# A minibinder for the UPF0225 protein ENJ13_06400

The target was the UPF0225 protein ENJ13_06400 from Gammaproteobacteria: MQTPPLTNCPCGSGRLFTHCCGQYFENESAPSSVEELMRSRYSAYTVNNGHYLLKTWHPATRPASLDLSQTEQCKWLGLAICSTREDADKASGIVEFIARYSAGNTVAVIHETSRFIKEEGRWYYVDGTISQPSQNSACPCHSGKKFKRCCGKQA

The starting binder was: HFKVSDLRQIGVFGNPQLYVIEDKKSGEIIHVIVARDPSGELRSVIQLKDESLRSDVERVAEELARELQ

All structures and effects on binding described here were computed from models of the complex, not measured.

## The binder's first and third strands

With serine in place of Ala35, predicted binding was far stronger than for the starting design. The start had no reliable placement on the target, whereas this variant settled with Ser35, in the third strand, against target Ile130. That contact alone did not explain so large a gain. The variant became the reference, the best design so far and the basis for further edits.

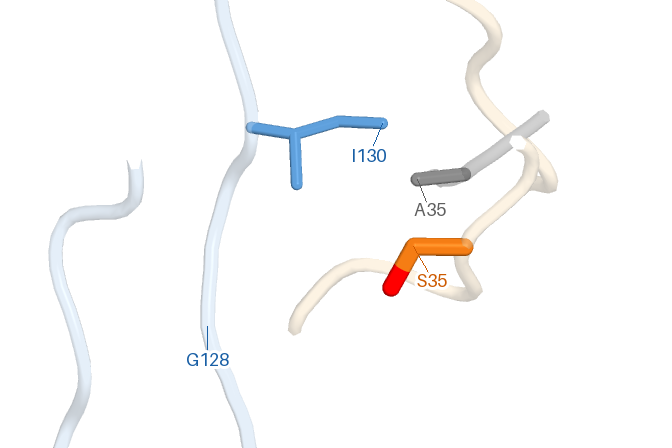
Serine in place of binder Ala35 is shown near target Gly128 and Ile130, with the old side chain gray, the new one orange and target residues blue. Throughout, dashed lines are the polar contacts of just the one model drawn; only those that persist from model to model count as bonds in the text.

Alanine in place of Gly11 and isoleucine in place of Val12, both in the first strand, together favored predicted binding. Gly11 had grazed target Gln73, while Ala11 grazed target Cys74 and Trp76. Ile12 rested on target Leu66, replacing valine's faint contacts with target Gln70 and Gln73. Binder Phe13 left target Cys74 and gained target Tyr45 and Trp76. Alanine may have stiffened the strand, but this variant could not separate the edits. Both were carried forward.

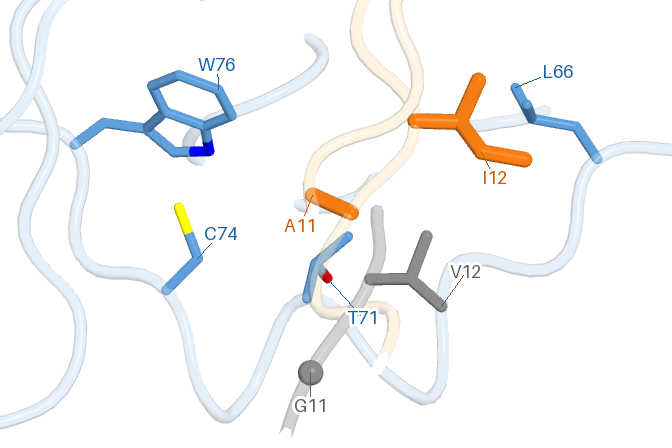
Alanine in place of binder Gly11 and isoleucine in place of Val12 are shown near target Leu66, Thr71, Cys74 and Trp76, with the old binder laid onto the new pose.

In the model, valine in place of Ile33 appeared to leave the binder far worse at binding. Isoleucine had reached from the third strand to target Tyr101 and Ile130, and valine, one carbon smaller, kept only the latter. The lost contact did not by itself account for the size of the drop. Ile33 was retained.

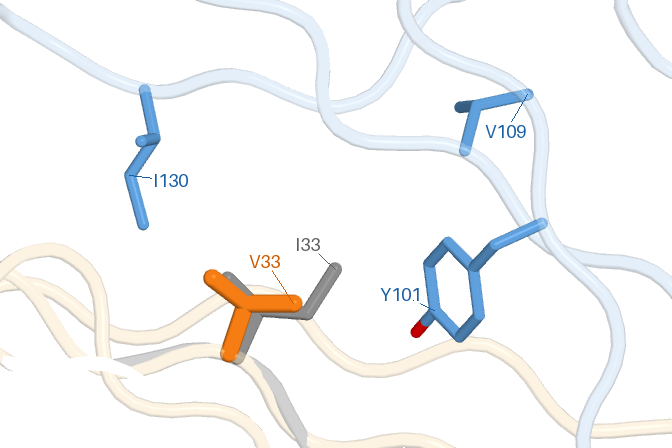
Valine in place of binder Ile33 is shown with target Tyr101, Val109 and Ile130.

## The binder's Pro38 loop and second strand

The variant with leucine in place of Pro38 showed a large loss of predicted affinity. Proline had lain against target Arg115 and Asp127, while leucine met only the aspartate. The binder also shifted, separating its Leu18 from target Ile110 and its Ser35 from target Ile130. Proline's ring restricts the backbone and may have held this loop in a suitable shape, so it stayed in place.

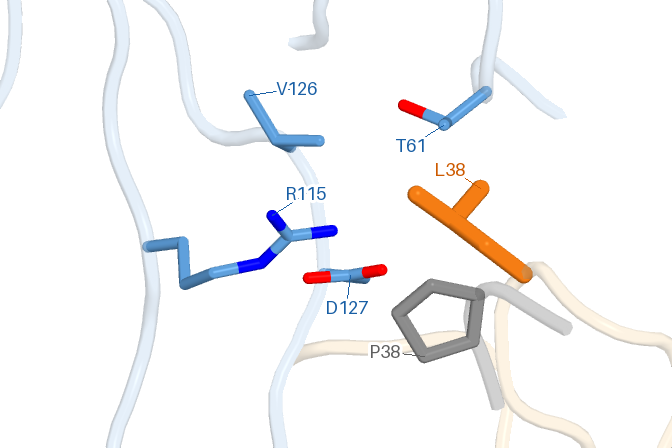
Leucine in place of binder Pro38 is shown near target Thr61, Arg115, Val126 and Asp127, with the old binder superimposed on the new pose.

Serine in place of Pro16 gave stronger predicted binding than the reference. Both residues only brushed target Glu112 and Ile130, and proline also target Ile110. Elsewhere, binder Ile10 and Ala11 gained packing with target Cys74, and binder Leu18 with target Trp76, although binder His31 lost a hydrogen bond to target Tyr101. Proline lacks the amide hydrogen used in strand pairing, so its removal may have let the second strand sit better. The edit joined the reference.

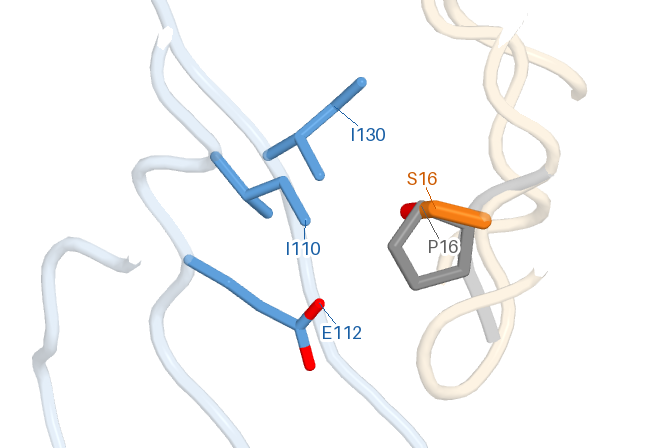
Serine in place of binder Pro16 is shown beside target Ile110, Glu112 and Ile130.

Phenylalanine in place of Leu18, within the second strand, had a neutral influence on predicted binding. Both side chains lay against target Trp76, Tyr101 and Ile110, suggesting that this hydrophobic patch accepted a ring without rewarding it. Leucine was kept.

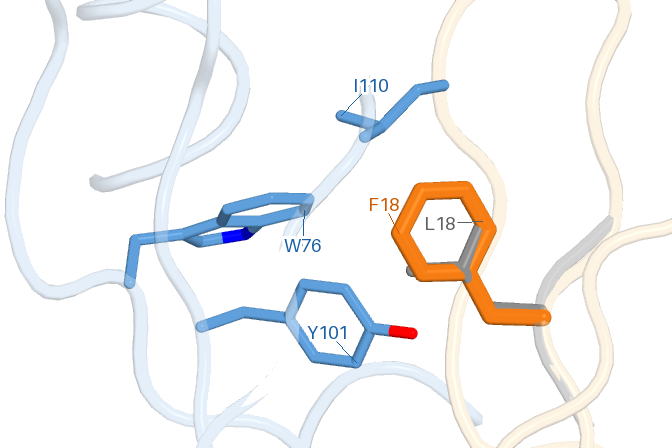
Phenylalanine in place of binder Leu18 is shown with target Trp76, Tyr101 and Ile110.

## The binder's fourth strand and positions 13, 15 and 29

Tyrosine in place of Ser44 appeared to leave the modelled binder no better or worse at binding. Serine, in the fourth strand, had made no lasting target contact, and even the much larger tyrosine only skimmed target Ile130. The position seemed peripheral, and the edit was dropped.

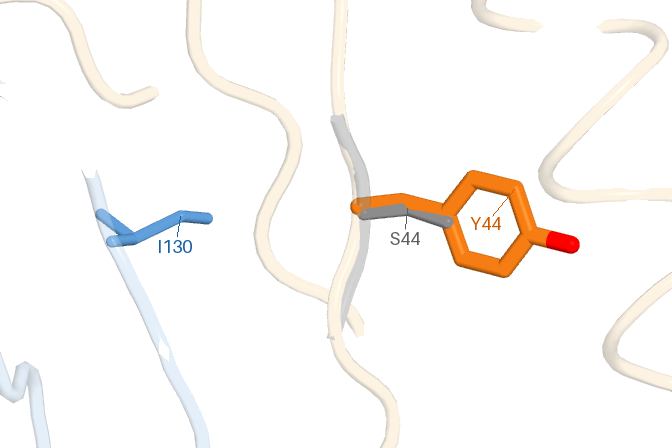
Tyrosine in place of binder Ser44 is shown near target Ile130.

The variant with serine in place of Phe13 and histidine in place of Asn15 suffered a large loss of predicted affinity. Phe13, in the first strand, had nestled among target Met38, Tyr42, Tyr45, Trp76, Phe97 and Ile110. Ser13 instead formed hydrogen bonds to target Glu112 and, through its backbone, target Tyr125. In the adjoining loop, Asn15 had made a backbone hydrogen bond to target Tyr125 and leaned on target Asp127, whereas His15 scarcely reached target Thr61. Emptying an aromatic pocket was a plausible cause, but neither edit was tested alone. Both were discarded.

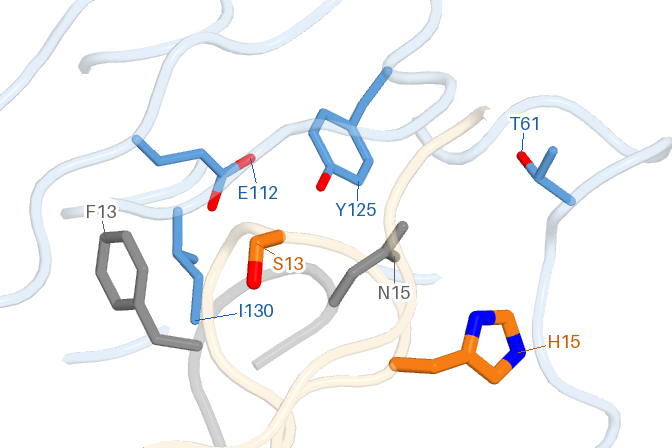
Serine in place of binder Phe13 and histidine in place of Asn15 are shown near target Thr61, Glu112, Tyr125 and Ile130, with the old binder laid onto the new pose.

Glutamate in place of Ile29 was predicted to be about equivalent to the reference. Like isoleucine, it rested on target Thr106 from the third strand, and it added hydrogen bonds to that residue and to the backbone of target Asn105. These may merely have replaced bonds to water. Isoleucine remained.

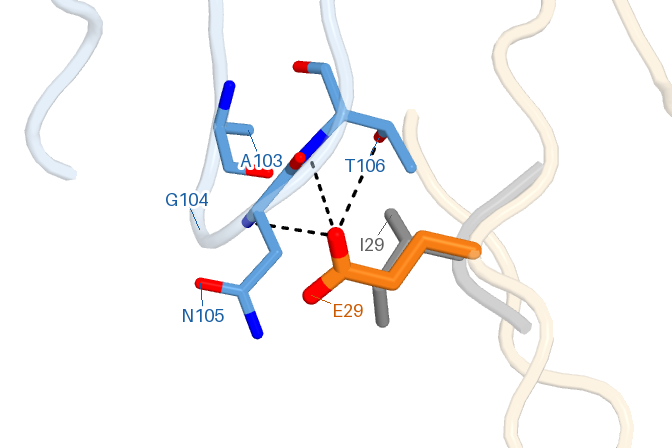
Glutamate in place of binder Ile29 is shown with target Ala103, Gly104, Asn105 and Thr106.

Tyrosine in place of Arg43, within the fourth strand, was neutral for predicted binding. It preserved arginine's packing with target Ile130 and added a hydrogen bond to that residue's backbone. Binder Gln47 meanwhile moved its hydrogen bond from the backbone of target Val109 to that of target Val107. The changes apparently balanced, and the edit was not kept.

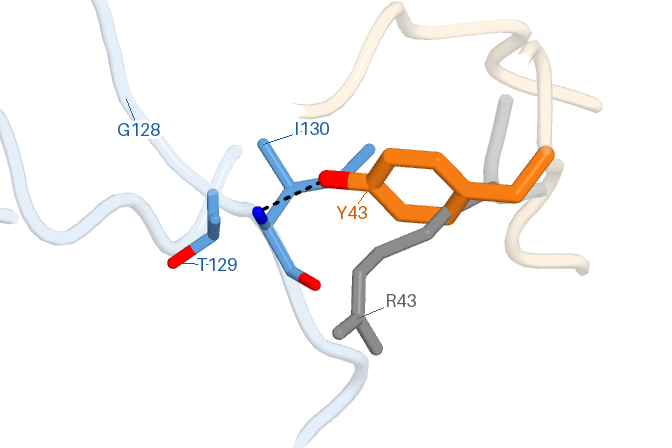
Tyrosine in place of binder Arg43 is shown beside target Gly128, Thr129 and Ile130.

## The strands facing target Leu66, Gln73 and Ile130

In the model, valine in place of Ile12 appeared neither to help nor to harm binding. By now isoleucine only grazed target Tyr45, Leu66, Asp67 and Trp76, and valine did much the same. This reversal hinted that Ala11 had mattered more in the earlier pair, although the reference had since acquired Ser16. Ile12 stayed.

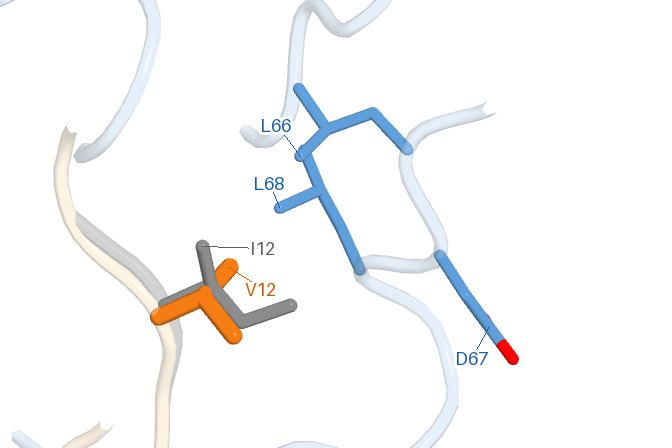
Valine in place of binder Ile12 is shown with target Leu66, Asp67 and Leu68.

The variant with asparagine in place of Ser16 and leucine in place of Arg43 roughly matched the reference in predicted affinity. Asn16 turned serine's faint contact with target Glu112 into a hydrogen bond, while Leu43 gave up the contact with target Ile130. Either the effects offset each other or both were small. Neither edit was carried forward.

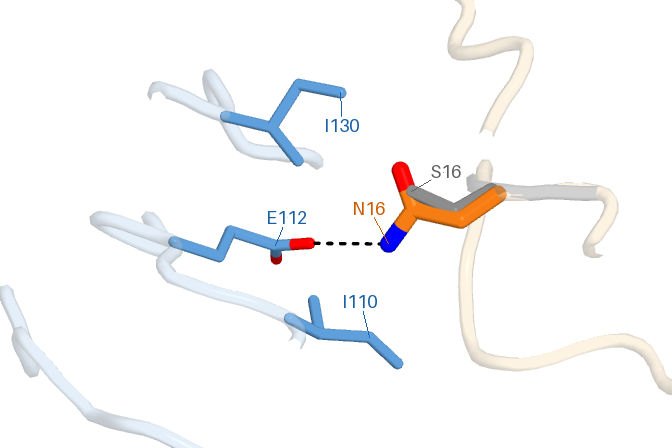
Asparagine in place of binder Ser16 is shown near target Ile110, Glu112 and Ile130.

Glycine in place of Arg8 gave weaker predicted binding than the reference. Arginine had formed a hydrogen bond to target Gln73, and glycine made no persistent contact. The missing bond, or added flexibility in the first strand, may have been responsible. Arginine was retained.

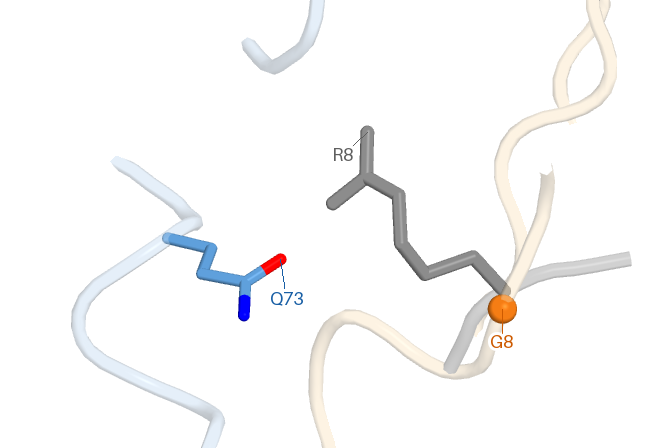
Glycine in place of binder Arg8 is shown with target Gln73.

Valine in place of Arg43 had a neutral influence on computed binding. It lay against target Ile130 as arginine had, which suggested that neither length nor positive charge was needed here. The reference was unchanged.

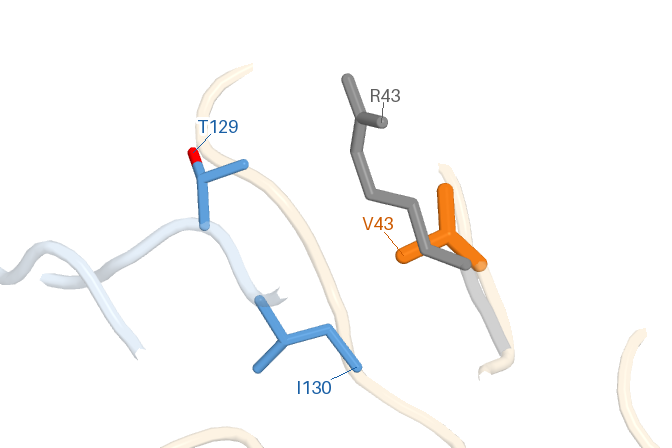
Valine in place of binder Arg43 is shown beside target Thr129 and Ile130.

Threonine in place of Ile10, together with tryptophan in place of Arg43, appeared to leave the modelled binder far worse at binding. Ile10 had fitted against target Gln73, Cys74 and Tyr101, whereas the smaller, more polar threonine only brushed target Gln70 and Thr71. Trp43 had little contact with target Ile130, and binder Gln47 lost its hydrogen bond to the backbone of target Val109. The earlier tolerance at position 43 pointed toward the loss of Ile10, but tryptophan's bulk could not be excluded. Both edits were dropped.

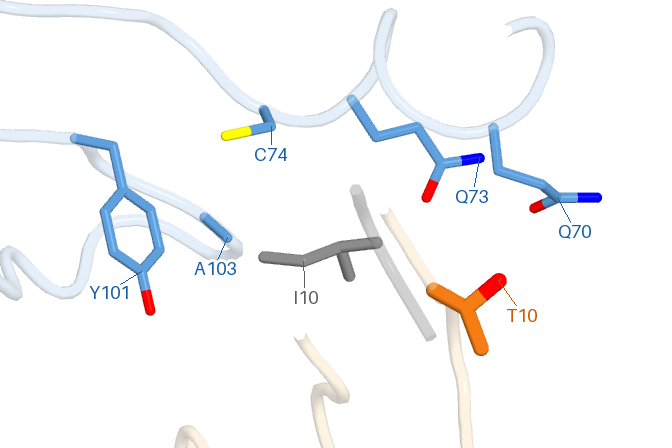
Threonine in place of binder Ile10 is shown with target Gln70, Gln73, Cys74, Tyr101 and Ala103.

The variant with threonine in place of Ile33 was on a par with the reference in predicted affinity. Of isoleucine's contacts with target Tyr101, Ile110 and Ile130, threonine kept only the last. The similarly sized valine had kept that same contact yet fared far worse, in a binder still carrying Pro16. The contacts did not explain the difference, and the edit was not adopted.

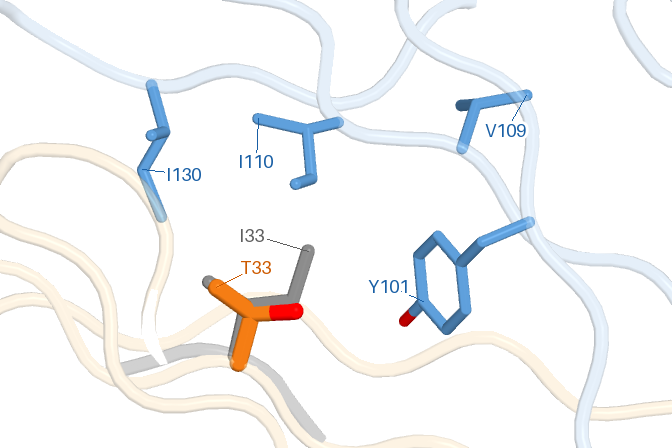
Threonine in place of binder Ile33 is shown near target Tyr101, Val109, Ile110 and Ile130.

## The whole interface

The best design carried Ala11, Ile12, Ser16 and Ser35. It had a confidently modelled interface and was predicted to bind far better than the start.

Its sequence was: HFKVSDLRQIAIFGNSQLYVIEDKKSGEIIHVIVSRDPSGELRSVIQLKDESLRSDVERVAEELARELQ

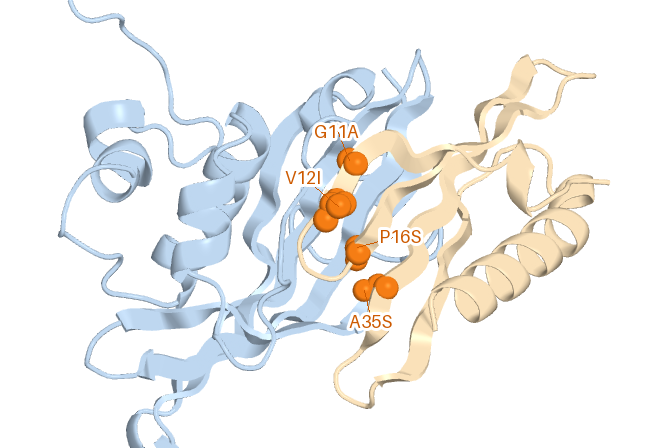
The final complex is shown with the target pale blue, the binder pale orange and the side chains that differ from the start as orange spheres.

The predictions favored a binder that presented hydrophobic side chains from its strands. Binder Phe13 filled the pocket around target Tyr45, Trp76 and Phe97, and binder Ile10 covered target Cys74 and Tyr101. Leucine or phenylalanine at binder position 18 met target Trp76 and Ile110, while binder Ile33 and Ser35 rested on target Ile130. Around this core, the models favored a binder with hydrogen-bonding arginine at 8, probably alanine at 11, a small polar residue at 16 and proline at 38. Binder His31, Val45 and Gln47 also made contacts but were never edited.

The predictions disfavored glycine at binder position 8, proline at 16, valine at 33, alanine at 35 and leucine at 38. They also disfavored the paired edits that put small polar residues at 10 or 13. Positions 12, 29, 43 and 44 tolerated the single edits tried, and extra hydrogen bonds from 29 or 43 brought no predicted gain.